The target is 5-formyltetrahydrofolate cyclo-ligase from Gammaproteobacteria: MSNTVTRRELRTARRQLHPRQQHQHAIQVRQHLSHQCWFLNAQHLAFYWPTDGELDLRPLLQYAHLHGKTCYLPVLKPQHTRWGRGKLWFARYQPGDSVQPNCFGIPEPRSRKFRLPWQLDLILLPLVGFDADAHRLGMGGGFYDRTLAPLQLRHSGRRPHLIGIAHDCQRVGCIVPKPWDIPLDAVVTECRIYCRQSSMRKPLVSYRTTI

The starting binder is a nanobody (VHH): QVQLVESGGGLVQPGGSLRLSCVASGFTFTYSTSYMYGWFRQAPGKEREGLSRIGSDRSGKTSYSDSVKGRFTISRDNAKNTVYLQMNSLKPEDTAVYYCARGPALAEYVEGFDYWGQGTQVTVSS

Co-folded model of the target and the binder:
Amino acid sequence: MSNTVTRRELRTARRQLHPRQQHQHAIQVRQHLSHQCWFLNAQHLAFYWPTDGELDLRPLLQYAHLHGKTCYLPVLKPQHTRWGRGKLWFARYQPGDSVQPNCFGIPEPRSRKFRLPWQLDLILLPLVGFDADAHRLGMGGGFYDRTLAPLQLRHSGRRPHLIGIAHDCQRVGCIVPKPWDIPLDAVVTECRIYCRQSSMRKPLVSYRTTI
Amino acid sequence: QVQLVESGGGLVQPGGSLRLSCVASGFTFTYSTSYMYGWFRQAPGKEREGLSRIGSDRSGKTSYSDSVKGRFTISRDNAKNTVYLQMNSLKPEDTAVYYCARGPALAEYVEGFDYWGQGTQVTVSS
């Protein structure tokens, strides 16, 4: 991976995936996630609505719904007009519910049944780029980082699993995280799960073979 | 391909006003939810900071940083492919190179913007 790859180049690579590849990747990510214990144990799950070539989580959302899980989608908080202050709510969504584009053209559910980040069990996040240690490049607006920042301040509360979702072509060699970046637990692509290395010291261990 | 050119900078006394313009070429302004324009500034030895942004849809939603809210106003004119920054009540702390930028929807941080102008100098001093 070149360390000179830009957000624009990564978004372009994502957009250029053929619809058949997009569909196959969605199914493969569903397969990877649906067997994970933290997915199986989750009852309240936040997804995203795919835009701009993002990996389509709607097959997984439908699977989760059919298996009795409660699903949520992000909505922009309407009262935040200050630069660098935008945050998200997570609104209940069921397959078949109507969606309406927000002021940025992103579909949002109409539901007023919201959950705060610490009231969710699993949050699936979009990203523009990631590295093998699950550092992410977001869209550059900071909405998820600001929305999820209170999780860093909670000492004893429940924390959702934070899982980034991407196509494998969005992988880069190394990302230097900024102090305000919310750490992810893993990134899942159609190829595999990239787990964040714990700060806890471990002996050299053979991780499963890389592709 | 896409170029942004800022103009309207200069020397002004504290309390004065300037209006910056950013003319885009290689792309036609239309109402769209696909992109945003923003103004940034960078003082010597400091990081580039975001000041204001404006959406490209008909609502034209704007955002301002705390440091300029109430003093600066962003606007756009699609017919002229131009974004403006009206700066009032200028202070010496506003001295910087001012940049206009374009990025995808929801962009706010420097790294989220894809296209940048070369900048225009604004100096506020007595």
């Amino acid at each position: 991976m070149s360390n000179t790859v830009t957000r624009r180049e990564l978004r372009t690579a994502r957009r250029q995936l053929h619809p058949r590849q997009q569909h196959q990747h969605a199914i493969q990510v569903r397969q990877h996630l649906s067997h994970q214990c933290w997915f199986l144990n989750a009852q309240h799950l936040a997804f995203y609505w795919p835009t701009d070539g993002e990996l389509d989580l709607r097959p997984l959302l439908q699977y989760a719904h059919l298996h009795g899980k409660t699903c949520y989608l992000p909505v922009l908080k309407p009262q935040h007009t200050r630069w660098g202050r935008g945050k998200l709510w997570f609104a209940r969504y069921q397959p078949g519910d109507s969606v309406q584009p927000n002021c940025f053209g992103i579909p949002e559910p109409r539901s007023r049944k919201f959950r705060l980040p610490w009231q969710l069990d699993l949050i699936l996040l979009p990203l523009v780029g990631f590295d093998a240690d699950a550092h992410r490049l977001g869209m550059g607006g900071g909405f998820y980082d600001r929305t999820l920042a209170p999780l860093q301040l909670r000492h004893s509360g429940r924390r959702p699993h934070l899982i980034g979702i991407a196509h494998d072509c969005q992988r880069v060699g190394c990302i230097v995280p900024k102090p305000w970046d919310i750490p992810l637990d893993a990134v899942v692509t159609e190829c595999r799960i990239y787990c964040r290395q714990s700060s806890m010291r471990k002996p050299l261990v053979s991780y499963r073979t890389t592709i | 391909q896409v170029q942004l050119v800022e103009s309207g900078g200069g020397l002004v006394q504290p309390g004065g006003s300037l209006r910056l313009s950013c003319v885009a070429s290689g792309f036609t302004f239309t109402y769209s939810t696909s992109y945003m324009y923003g103004w940034f500034r960078q003082a010597p030895g400091k990081e580039r900071e975001g000041l204001s942004r404006i959406g490209s849809d008909r609502s034209g939603k704007t955002s301002y940083s705390d440091s300029v809210k109430g003093r600066f106003t962003i606007s756009r004119d699609n017919a002229k492919n131009t974004v403006y920054l009206q700066m009032n009540s200028l202070k010496p702390e506003d001295t910087a190179v001012y940049y206009c930028a374009r990025g995808p929807a929801l962009a706010e941080y420097v790294e989220g913007f894809d296209y940048w102008g070369q900048g225009t100098q604004v100096t506020v001093s007595s």

The site spans the target's aromatic W83 and F104, its glycine loop G140–G142, and arginines including R8, R11 and R146. The nanobody meets it with its three CDR loops and part of its framework. Numbering is sequential along each chain, and residues belong to the binder unless marked as the target's. All structures and effects on binding are computed, not measured.

Problem: Round 1 combines R53G in CDR2 with E111D in CDR3. What happens?

Solution: Computed binding goes down. R53 lies against target W83 and F104, while E111 contacts target R7. The variant has no reliable placement, so removing the arginine side chain or shortening the acid could be responsible.

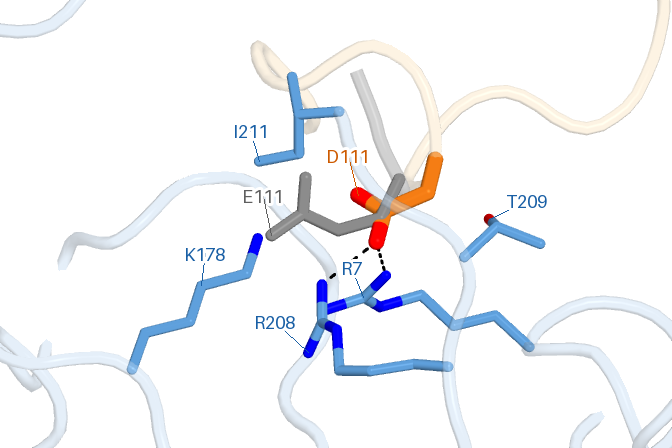
E111D (old side chain gray, new orange) is shown with target residues in blue, including R7 and K178. Only one of the repeated predictions is pictured each time, with dashes for its possible hydrogen bonds; the text counts only contacts that most of the models share.

Problem: How does S34L in CDR1 fare in round 2?

Solution: It sends computed binding down. S34 has no stable target partner and the leucine variant's pose is uncertain, so contacts offer no explanation.

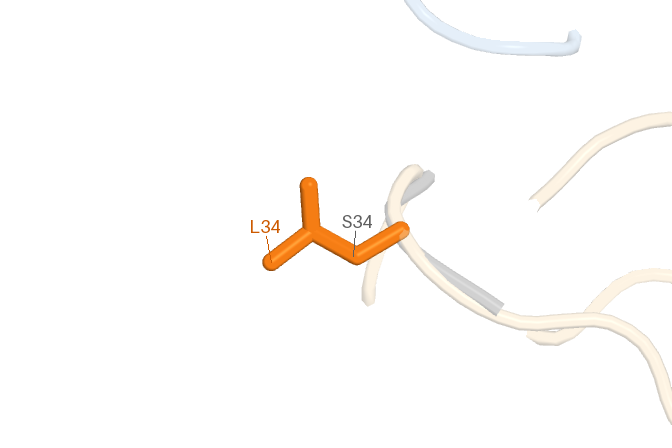
S34L is laid onto the incumbent's pose, with no target residue near enough to draw.

Problem: Round 3 makes T33R and M36S in CDR1. What follows?

Solution: Computed binding holds about level, and the start remains the incumbent. T33 grazes target F104 and G105, and M36 rests on target F104; neither replacement keeps a steady contact. E111 also lets go of target R7, and F113 of target W83, suggesting these contacts are dispensable here.

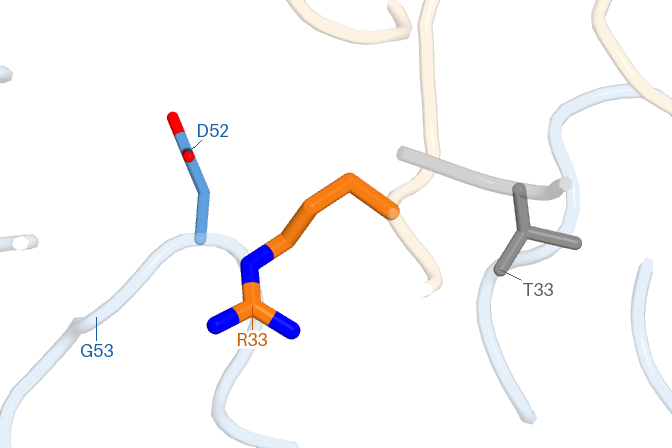
T33R appears with target D52 and G53, the old binder laid onto the new pose.

Problem: What do E108Q and E111Q, turning CDR3 acids into amides, do in round 4?

Solution: Computed binding falls, and no dependable pose emerges. E108 reaches the target's glycine loop and forms a salt bridge with target R146. Neutral glutamine cannot keep that charge pairing, a plausible cause, though E111Q beside target R7 may contribute.

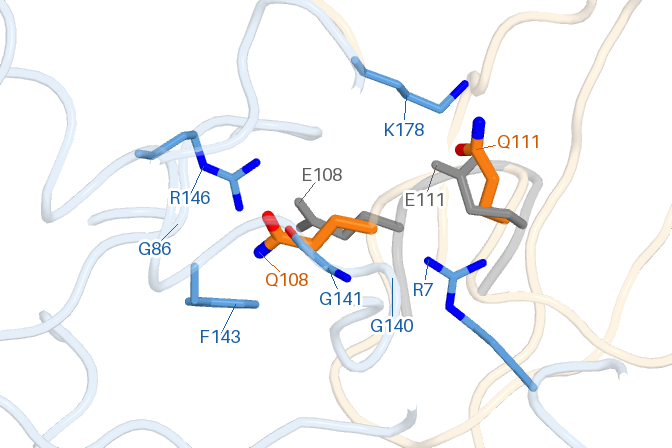
E108Q and E111Q are overlaid on the incumbent's pose near target R7, G140 and R146.

Problem: Round 5 tries D57S in CDR2. Does it matter?

Solution: Computed binding hardly moves, and the mutation is not kept. D57 only brushes target C103, whereas serine hydrogen-bonds to that residue's backbone. F113 loses contact with target W83, perhaps offsetting the gain.

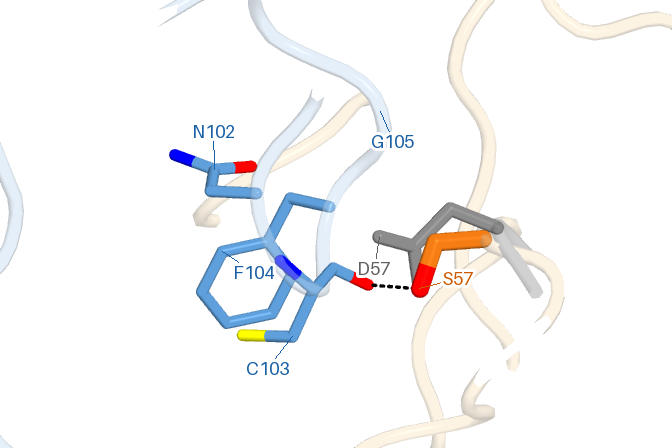
D57S is shown in the new pose with target N102 through G105.

Problem: What if round 6 pairs D57S with L106W in CDR3?

Solution: Down goes computed binding, with the pose unresolved. L106 nestles among the target's hydrophobic F104, I106 and F143. Since D57S alone is neutral, the likely cause is a tryptophan too bulky for this pocket.

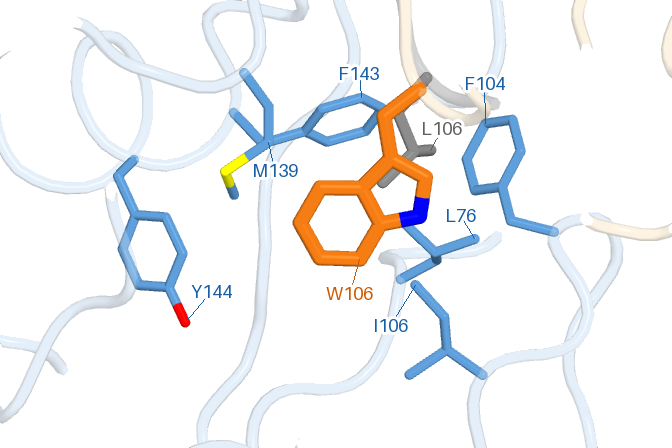
L106W is shown with target F104, I106 and F143.

Problem: Round 7 puts A107T and D114W into CDR3. Which way does it go?

Solution: Computed binding drops, and the variant cannot be placed confidently. A107 skims target G140 and G141, while D114 touches target R8 and forms a salt bridge with target R11. Crowding the loop or losing the charge could each hurt.

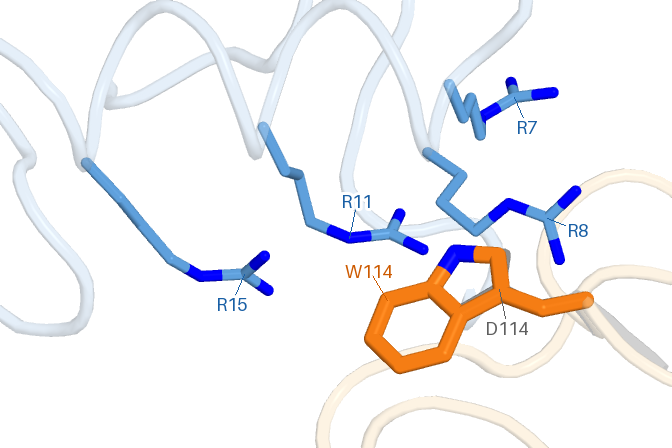
D114W is overlaid on the incumbent's pose near target R8 and R11.

Problem: What comes of K61G in CDR2 in round 8?

Solution: Computed binding goes up, making this the incumbent. K61 has no steady partner, but glycine lightly touches target C103 and F104. D57 now packs against target C103 and D114 gains a backbone hydrogen bond with target R8, although E111 and Y115 lose hydrogen bonds. Shedding the long lysine may let CDR2 settle closer.

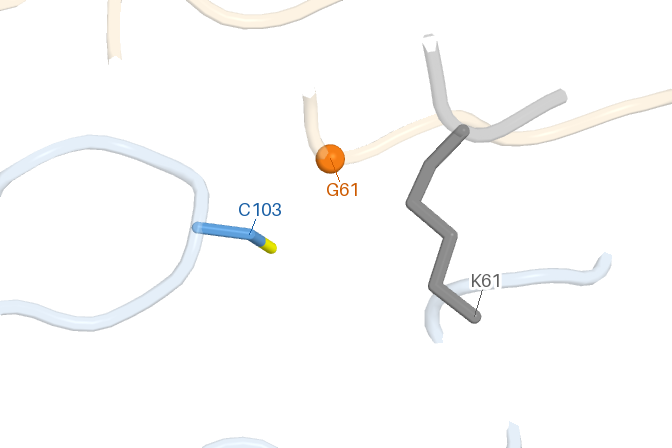
K61G is shown beside target C103.

Problem: Round 9 joins S34A in CDR1 to D114S in CDR3. What results?

Solution: Computed binding goes down sharply, leaving no trustworthy pose. S34 merely grazes target F104 and G105, so the loss of D114's salt bridge to target R11 is the stronger suspect, though the pair does not isolate it.

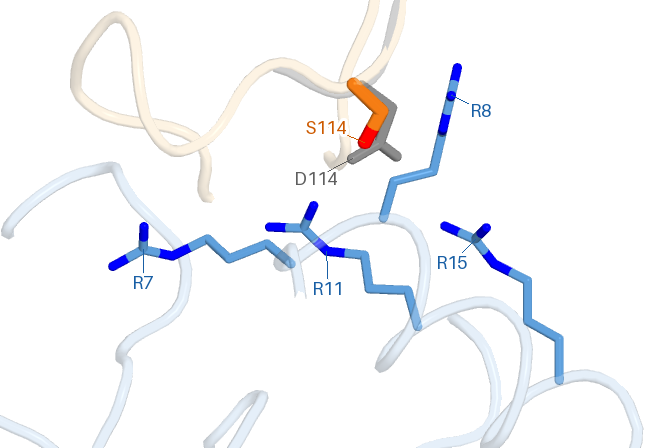
D114S is laid onto the incumbent's pose beside target R8 and R11.

Problem: How do S34L and M36S behave together in CDR1 in round 10?

Solution: Computed binding rises, and both join K61G in the incumbent. L34 packs against target T51, G105 and I106, while S36 only brushes target F104, where methionine rested. S34L alone hurts in round 2, so leucine's benefit seems to depend on M36S, K61G or both.

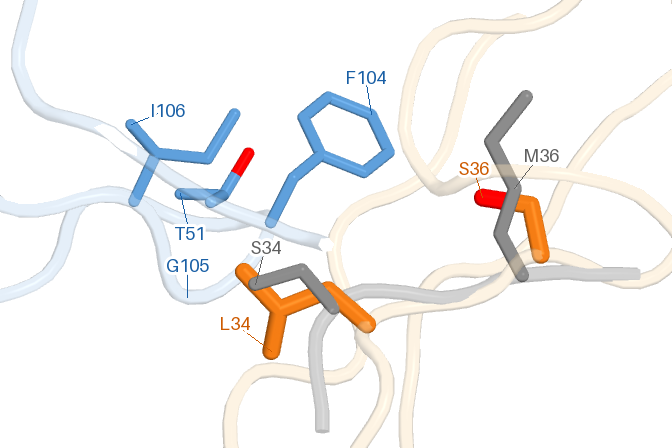
S34L and M36S appear with target T51, F104, G105 and I106.

Problem: Round 11 adds a hydroxyl to CDR3 through A107S. What is the effect?

Solution: Computed binding plunges, and the pose becomes uncertain. A107 lightly meets target G140 and G141. That spot may lack room for anything larger, or a partner for a polar group.

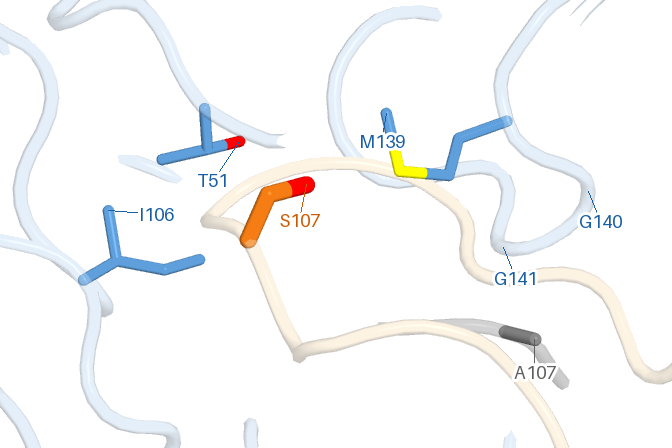
A107S is overlaid on the incumbent's pose near target M139, G140 and G141.

Problem: What do L34I in CDR1 and G55A in CDR2 bring in round 12?

Solution: They bring computed binding down. Isoleucine, branched nearer the backbone, keeps target G105 but loses target T51 and I106. That loss may outweigh A55's packing on target F104 and new contacts from Y109 and E111, though the added methyl at position 55 could itself be costly.

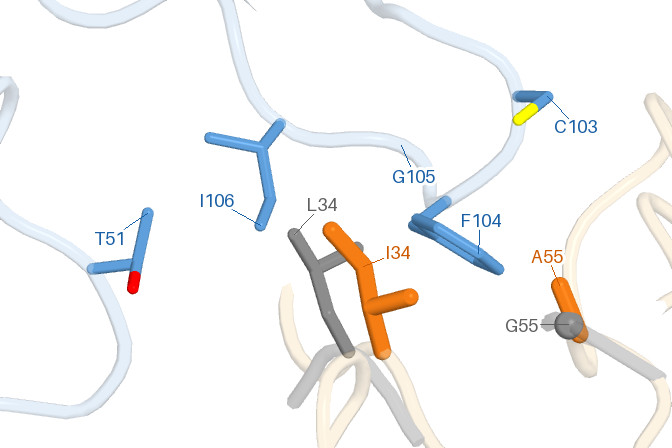
L34I and G55A appear with target T51, F104, G105 and I106.

Problem: Round 13 makes D114V in CDR3. How does it compare?

Solution: Computed binding falls steeply, with no reliable pose. Valine cannot replace aspartate's salt bridge to target R11, and this lone mutation supports the inference that the acid matters in rounds 7 and 9 too.

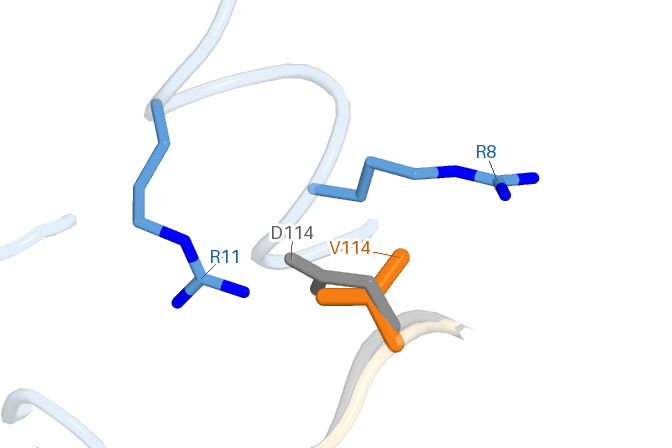
D114V is laid onto the incumbent's pose with target R8 and R11.

Problem: In round 14, F29D swaps a CDR1 aromatic for an acid. What happens?

Solution: Computed binding goes up, and F29D is carried forward. Neither residue contacts the target steadily, so the contacts leave this gain unexplained.

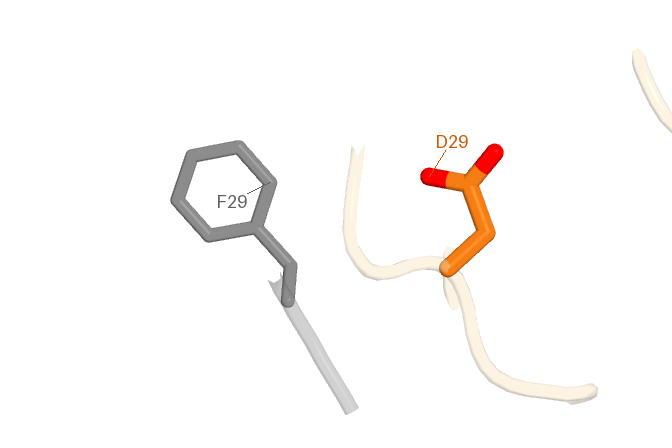
F29D is shown in the new pose, with no target residue close enough to draw.

Problem: Round 15 couples L34I in CDR1 with D57G in CDR2. What follows?

Solution: Computed binding stays about the same, so the incumbent stands. I34 keeps target T51 and G105 but loses target I106, and position 57 remains a glancing contact. New contacts may compensate: S32 with target D52, A105 with target I106, and a salt bridge from D114 to target R15.

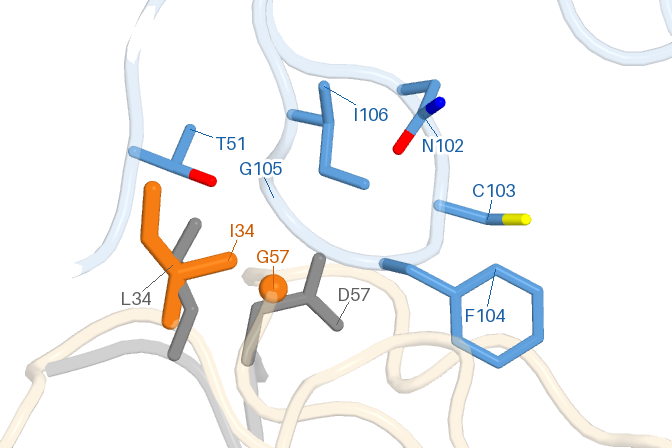
L34I and D57G appear with target T51 and N102 through I106.

Problem: How does CDR3 take P104Q and A107N in round 16?

Solution: Computed binding goes far down, and no convincing pose remains. P104 rests against target R11, and A107 skims target M139 through G141. Losing proline's rigidity, crowding the glycine loop, or both could explain it.

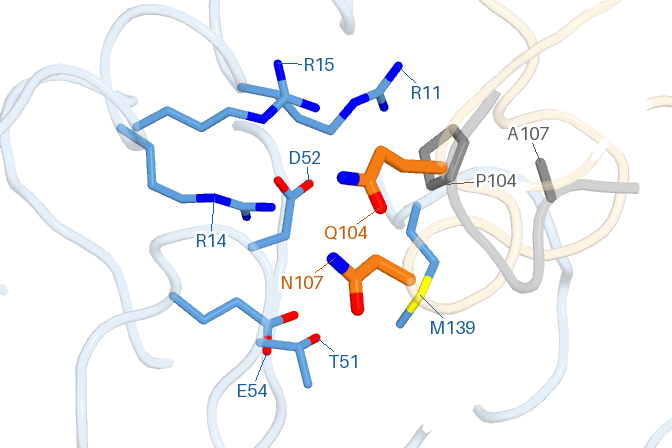
P104Q and A107N are overlaid on the incumbent's pose near target R11, T51 and M139.

Problem: What does P104V in CDR3 do in round 17?

Solution: Computed binding drops heavily. Valine still packs against target R11, and E108, E111 and D114 gain contacts, while S63 loses its hydrogen bond to the backbone of target H80. These shifts hardly explain so large a fall; proline may be needed to shape CDR3.

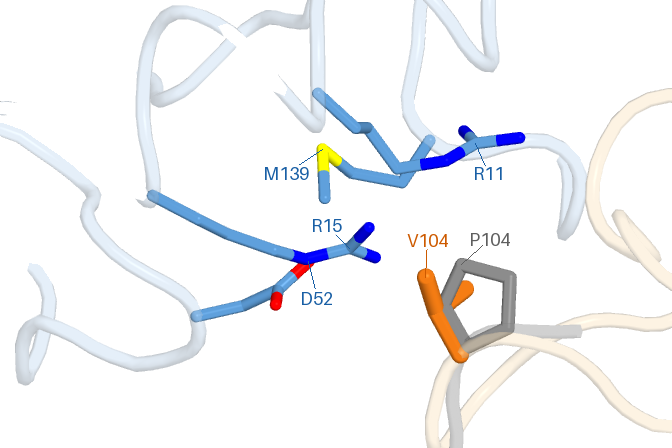
P104V is shown with target R11, R15, D52 and M139.

The best design overall carries F29D, S34L, M36S and K61G: QVQLVESGGGLVQPGGSLRLSCVASGFTDTYSTLYSYGWFRQAPGKEREGLSRIGSDRSGGTSYSDSVKGRFTISRDNAKNTVYLQMNSLKPEDTAVYYCARGPALAEYVEGFDYWGQGTQVTVSS

Its computed binding is far above the start's, and its interface is predicted with moderate confidence.

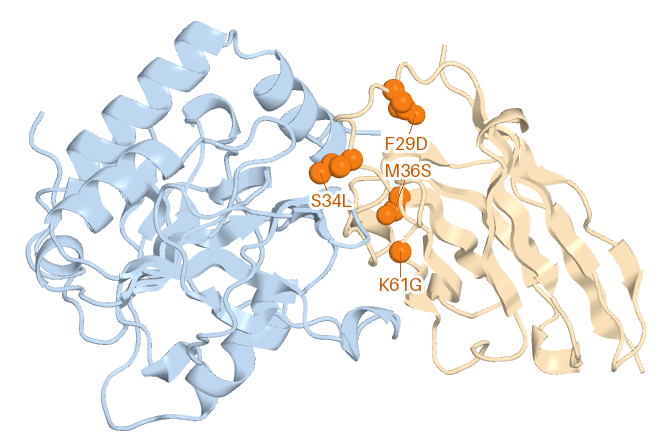
The final complex shows the target in pale blue, the binder in pale orange and the mutated side chains as orange spheres.

Against this target, the predictions favor acids facing arginines: D114 at target R11 and, less directly tested, E108 at target R146. They favor leucine at position 106 in the hydrophobic pocket, and at 34 when accompanied by small S36 and G61. D29 is also preferred, for reasons unclear.

Unmutated positions carry much of the remaining modelled interface. Y109 lies along the target's glycine loop, framework D66 pairs with target R82 and R85, and aromatic F40 and F113 meet target W83. R53, changed only in a pair, bridges target W83 and F104. The predictions argue against removing the charge at 114, replacing proline at 104, putting tryptophan at 106, or going larger or more polar than alanine at 107.